Target, a tRNA nuclease CdiA C-terminal domain-containing protein from Gammaproteobacteria: MSAFVSGDLGEVRKKLRAAKGGDLSTIGEIEAAKAHKHAGINVHFRKAAGDIGIANTRTSDFWVGGLCGSGTGGKMVEVFTPQTDSVRRIVGTLASKLPQADRFVLVLSYTHLDIQDVAQILPRINHVPGIPRIAQEITVVKNERIIGRLEWGTIGIMGD

Starting design, an 84-residue helical minibinder: MGYFEYLLSLSKAELDEADAEYDRIMAEIVARRGPEFARMSEEETRQRLRQAFETFGEKETAEAFVMINVLEGALEKAKERRRQ

Predicted complex (target, then binder):
Amino acid sequence: MSAFVSGDLGEVRKKLRAAKGGDLSTIGEIEAAKAHKHAGINVHFRKAAGDIGIANTRTSDFWVGGLCGSGTGGKMVEVFTPQTDSVRRIVGTLASKLPQADRFVLVLSYTHLDIQDVAQILPRINHVPGIPRIAQEITVVKNERIIGRLEWGTIGIMGD
Amino acid sequence: MGYFEYLLSLSKAELDEADAEYDRIMAEIVARRGPEFARMSEEETRQRLRQAFETFGEKETAEAFVMINVLEGALEKAKERRRQ
């Protein structure tokens, strides 16, 4: 029916308070959640996996799609909320995050950029040398709306 | 308006009241259903978790929100039992 936002109590408590305190990365995650919900996509704020004796390889607690929880069909994505209008810097930052995540939400609300400015960002990220992982998907959000989805290796780059 | 949007509208003091409400709901669910959940297999717990998400999607209540959390905890414990 309608999409919803749910989450781990500890994570939701922390995010609501951080956003009220002005933390931009958390504000961007909340905006991403609203944009996905508006598009009919469920969101779940999940507790990050605990340390299992190696470096934590998951840096995001933002899960989208399906019924969102572990074992219920959600996908983990990393939300990035830049303040720069430099697409080159955004490419570099997303490429640096590839060891941790291969799906992203890019929130452009605090930039002057729009979808046409980032239409080629996915191939640019994937051509950065020396990174052994391939970015699979970027969902672009601006002003609480998904304004585009870029996918690798299926039907090329899709812009809305 | 959805439940998440409701939470976003709350003041810091109102969030403290909501936190207390969640703790009460959690304790009640664990007291009533905890022994049952502790015996469930990983597969059964996953099915109950799907149902909890569907229930929350139909009507976004505080109780349904908390039930998802309880069942996520139960799933982690079921995974741990399976490894033994």

The site on the target combined a helical face (L9, V12, R13, L16, R17, K20, I30, K34 and K37) with strand residues (V5 to G7, H44 and F45) and loops around F4 and L67. All structures and outcomes came from computation, and none was measured experimentally. Each trial was compared with the working design, the best one up to that point.

## Trial 1: D16E and F65H

Binder D16, in helix 2, formed a salt bridge with target R17, while F65, in helix 4, packed against target S6, G7 and L9. With D16E and F65H, the variant scored far below the working design and could not be placed reliably. The more polar histidine may have suited L9 poorly, or the longer glutamate may have misplaced its charge.

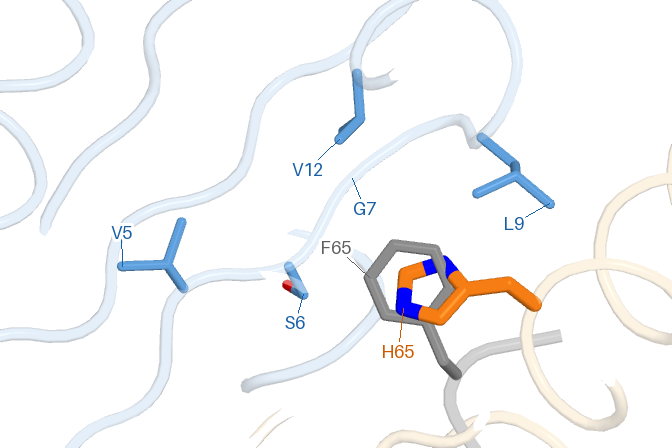
F65H near target S6, G7 and L9, with the old side chain in gray, the new one in orange and target residues in blue. Here and below, any dashes link polar atoms that lie close in one sampled model; the text counts only contacts that most of the models share.

## Trial 2: D19Y and F56I

D19Y replaced a helix 2 aspartate that paired with target R13 and R17, and F56I replaced a helix 3 ring resting on target F4 and S6. The pair scored far below the working design, with no dependable pose. Removing a negative charge from between the arginines was a plausible cause, as was losing the aromatic contact.

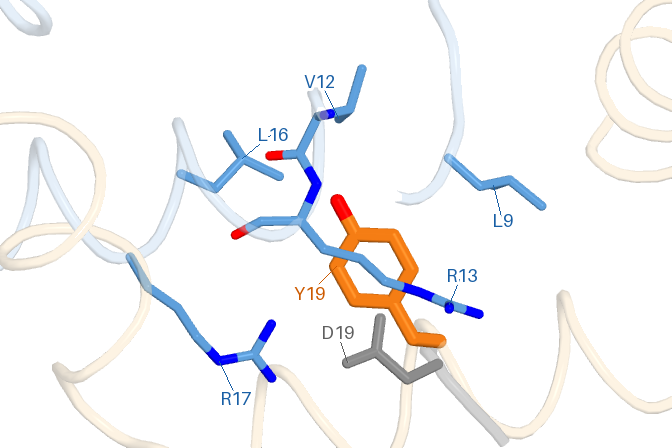
D19Y near target R13 and R17, with the variant overlaid on the earlier design's pose.

## Trial 3: E5W and F53D

In binder helix 1, E5 made a salt bridge with target K37. In helix 3, F53 lay against target F4, H44, L67, G69 and T72. Introducing E5W and F53D gave a score far below that of the working design, and the binding mode was uncertain. Tryptophan could not keep the ion pair, and aspartate probably fitted badly among nonpolar neighbours.

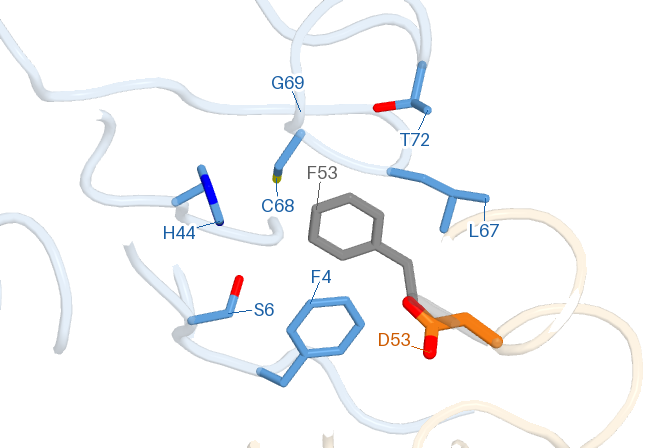
F53D near target F4, H44 and L67, with the variant overlaid on the earlier design's pose.

## Trial 4: F53Y and F65T

F53Y added a hydroxyl to the binder ring beside target H44 and L67, and F65T shortened the side chain covering target S6, G7 and L9. This variant scored far below the working design and lacked a trustworthy pose. Threonine may have left L9 exposed, so tyrosine was not necessarily responsible.

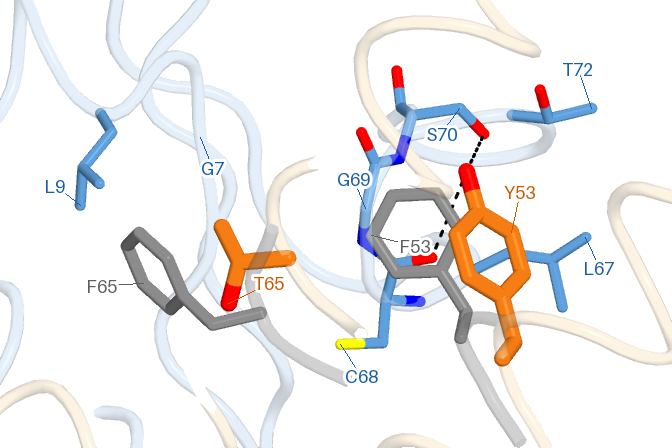
F53Y and F65T with target G7, L9, L67 and T72.

## Trial 5: L10R and F65V

Binder loop residue L10 shared a backbone hydrogen bond with target K20, and F65 again lay over target S6, G7 and L9. L10R with F65V scored far below the working design, and no clear placement emerged. Arginine may have been repelled by K20. The results for histidine, threonine and valine all fitted a need for a large nonpolar ring at position 65, although none was tested alone.

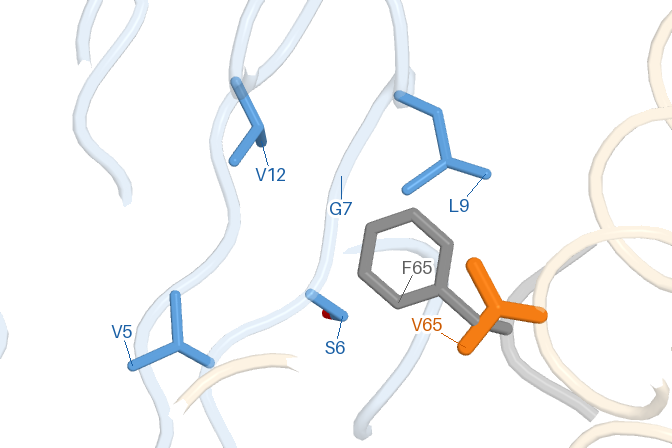
F65V near target S6, G7 and L9.

## Trial 6: E54M and E72Q

Binder E54, in helix 3, only grazed target L67, and E72, in helix 4, was hydrogen-bonded to target H44. The variant carrying E54M and E72Q scored above the working design and replaced it.

M54 packed on L67, while Q72 made only light contact with target H44 and C68. Elsewhere, binder E60 gained a salt bridge with target K37, and packing was lost between binder K12 and target K20 and between binder F53 and target G69. Methionine was probably a better partner for the nonpolar L67 than glutamate, but the mutations were not assessed separately.

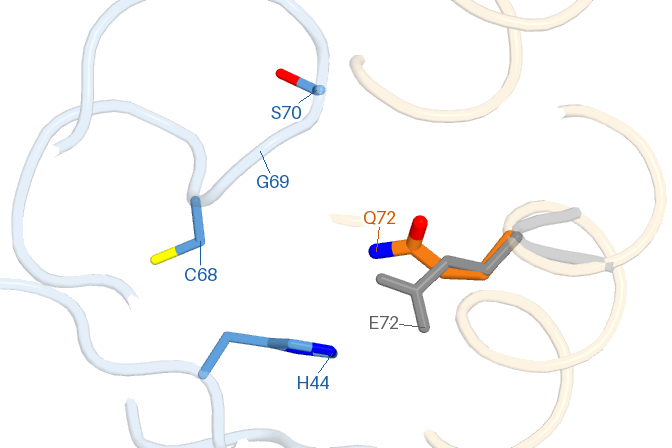
E72Q near target H44 and C68.

## Trial 7: F4L and D16N

F4L shrank the helix 1 ring that packed on target V5, I30 and F45, and D16N neutralized the binder's partner for target R17. Together they scored far below the new working design, leaving the pose unresolved. Leucine may have underfilled the hydrophobic patch, and asparagine could not form a salt bridge.

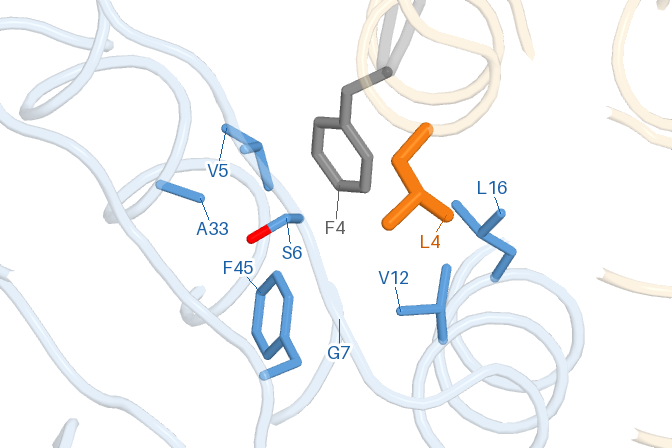
F4L near target V5, V12 and F45.

## Trial 8: L7F and D16A

Binder L7, in helix 1, packed on target L16, and D16 paired with target R17. The combination of L7F and D16A scored far below the working design.

F7 still packed on L16, and binder L8 gained a backbone hydrogen bond to target K20, but A16 scarcely reached R17. The lost salt bridge was the most visible explanation. Glutamate had also fared poorly here, so aspartate's length may have mattered as well as its charge, though every substitution came with another mutation.

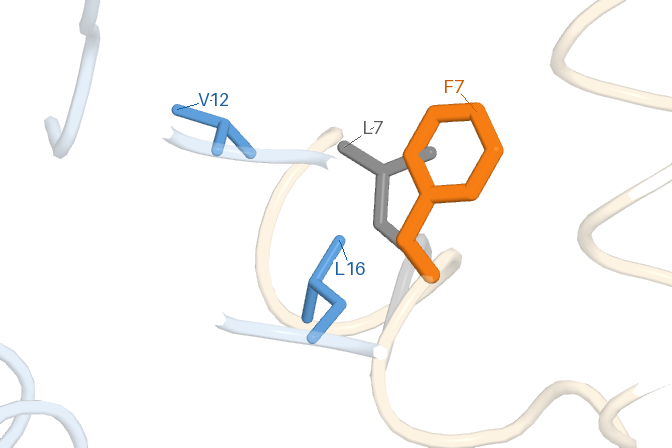
L7F beside target V12 and L16.

## Trial 9: D23N and N69D

D23N altered a helix 2 residue that formed a salt bridge with target R13. N69D altered a helix 4 residue that hydrogen-bonded to the backbone of target G7 and L9 and packed on D8 and L9. The result scored far below the working design, without a credible pose. Besides the loss of the R13 pairing, aspartate lacked asparagine's hydrogen-bond donor and may have been repelled by target D8.

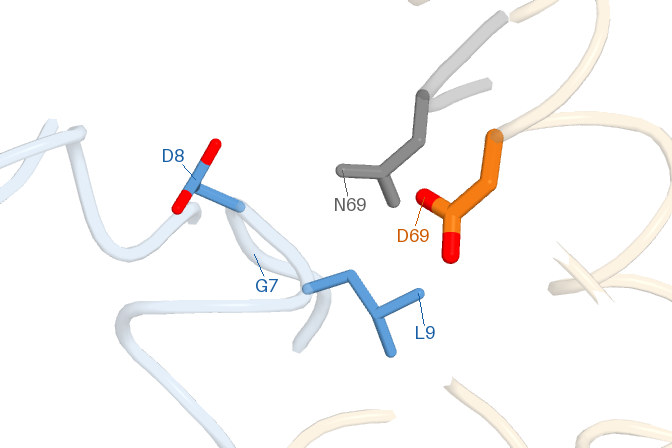
N69D near target G7, D8 and L9, with the variant overlaid on the earlier design's pose.

## Trial 10: R46E and E58D

Both positions lay in binder helix 3, where R46 brushed target G69, S70 and G71, and E58 brushed target M1. R46E with E58D scored far below the working design and gave no reliable complex. Such marginal contacts did not explain the result.

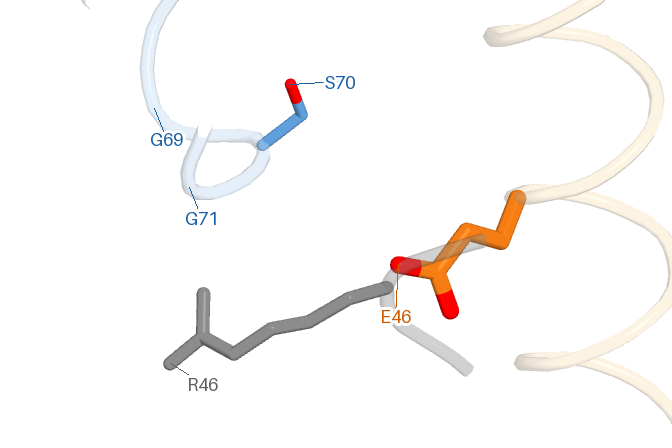
R46E near target G69, S70 and G71, with the variant overlaid on the earlier design's pose.

## Trial 11: L8M and L15I

Binder L8, in helix 1, packed on target L16 and I30, while L15, in helix 2, packed on target L16, R17 and K20. After L8M and L15I, the design scored far below the working design.

M8 lay against target I30 and K34 but no longer touched L16. I15 kept the same partners, and binder K12 regained its packing on target K20. Poorer coverage of L16 may have contributed, although the contact changes were modest for so large a drop.

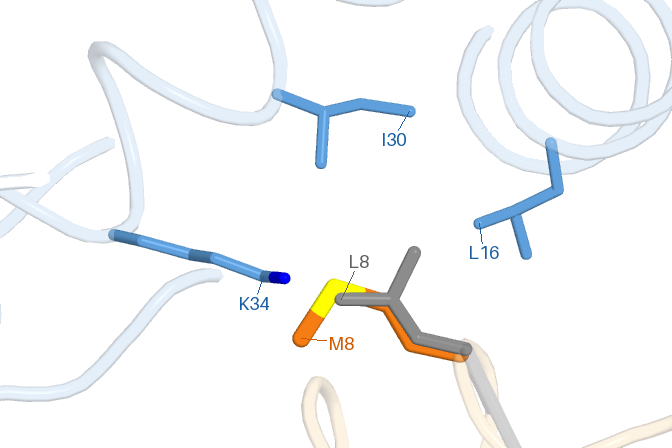
L8M near target L16, I30 and K34.

## Trial 12: L8A and N69L

L8A truncated the binder leucine spanning target L16 and I30, and N69L removed the amide bonded to the backbone of target G7 and L9. This pair scored far below the working design, and its position on the target was uncertain. Alanine, like methionine, may have covered L16 inadequately, and leucine's side chain could make no hydrogen bonds.

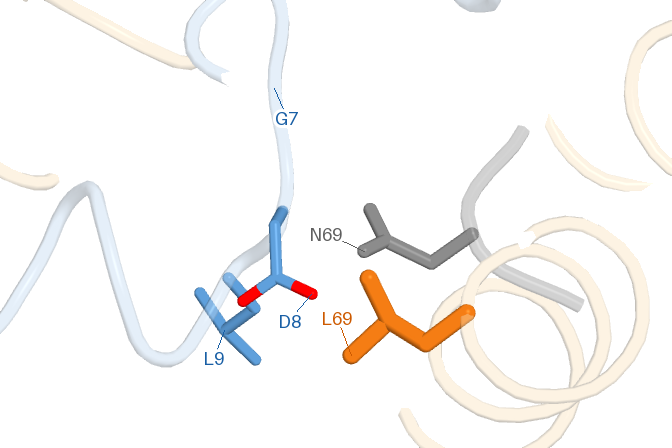
N69L near target G7, D8 and L9.

## Trial 13: G2Y and N69R

Binder G2, in the N-terminal loop, touched target K37 only lightly, whereas N69 engaged the backbone of target G7 and L9. With G2Y and N69R, the score fell far below that of the working design, and no convincing pose remained. The aspartate, leucine and arginine results together suggested that position 69 suited a compact amide able to both donate and accept hydrogen bonds, though none was isolated.

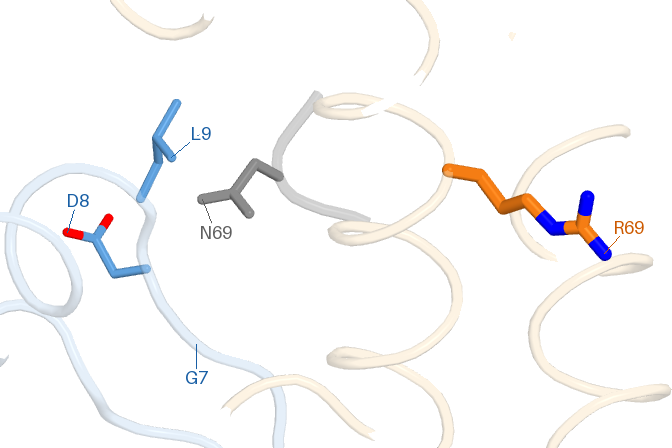
N69R near target G7, D8 and L9, with the variant overlaid on the earlier design's pose.

## Trial 14: G2E and E58L

G2E and E58L changed binder residues that made only glancing contact with target K37 and M1, respectively. The variant scored far below the working design and could not be positioned with confidence. The contacts offered no explanation, although both tyrosine and glutamate at position 2 may have needed more room than glycine.

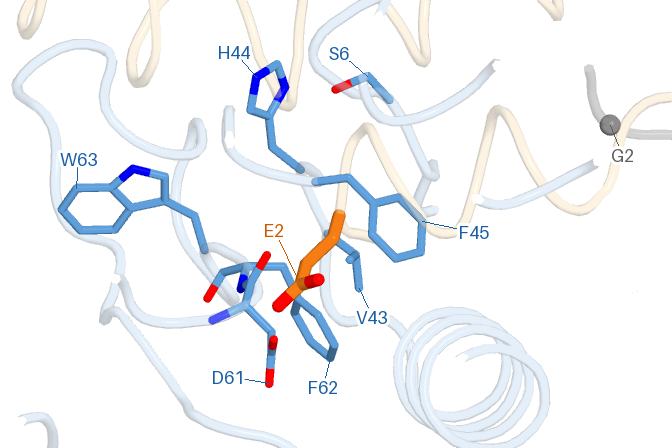
G2E near target H44, F45 and D61, with the variant overlaid on the earlier design's pose.

## Trial 15: Y22E and E80A

Binder Y22, in helix 2, packed on target L9, and E80, in helix 4, had no persistent contact with the target. Y22E with E80A scored above the working design, and both were kept.

E22 retained the L9 contact and added a salt bridge with target R13, while A80 still made no lasting contact. Binder F4 gained packing on target V12, and binder L15 lost its packing on target R17. The extra ion pair was the likeliest source of the gain, although an indirect effect of E80A was not excluded.

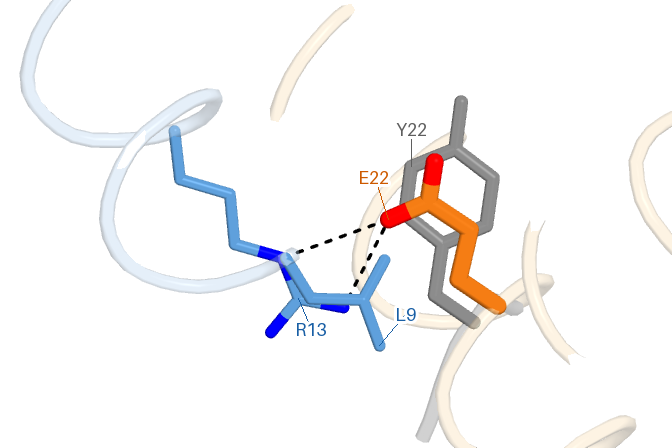
Y22E beside target L9 and R13.

## Final design and site preferences

The best design overall carried Y22E, E54M, E72Q and E80A: MGYFEYLLSLSKAELDEADAEEDRIMAEIVARRGPEFARMSEEETRQRLRQAFMTFGEKETAEAFVMINVLQGALEKAKARRRQ

It scored far above the starting design and had a confidently predicted interface, in which binder Q72 hydrogen-bonded to target H44 and binder M26 packed on target L9.

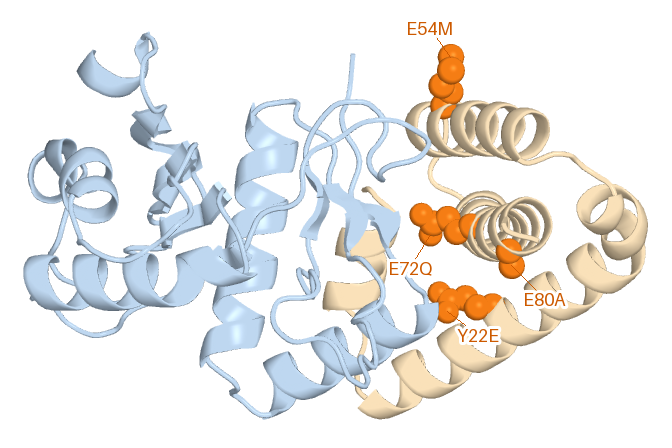
The final complex, with the target in pale blue, the binder in pale orange and side chains that differ from the start as orange spheres.

Because mutations came in pairs, preferences at individual positions remained inferences. The predictions favored acidic binder residues facing the target's basic side chains: D16, D19, E22 and D23 opposite R13 and R17, and E5 and E60 opposite K37. They also favored phenylalanine at binder positions 4, 53, 56 and 65 over the target's strands and nearby nonpolar residues, leucines at 7, 8 and 15 around target L16, and methionine at 54 against target L67. Asparagine at binder position 69 supplied the hydrogen bonds to the backbone of target G7 and L9.

The predictions argued against neutralizing the acids that faced the arginines, making the phenylalanines smaller or more polar, and replacing binder N69. Even conservative substitutions and changes at peripheral positions, such as binder G2, R46 and E58, appeared in variants that scored far below the working design.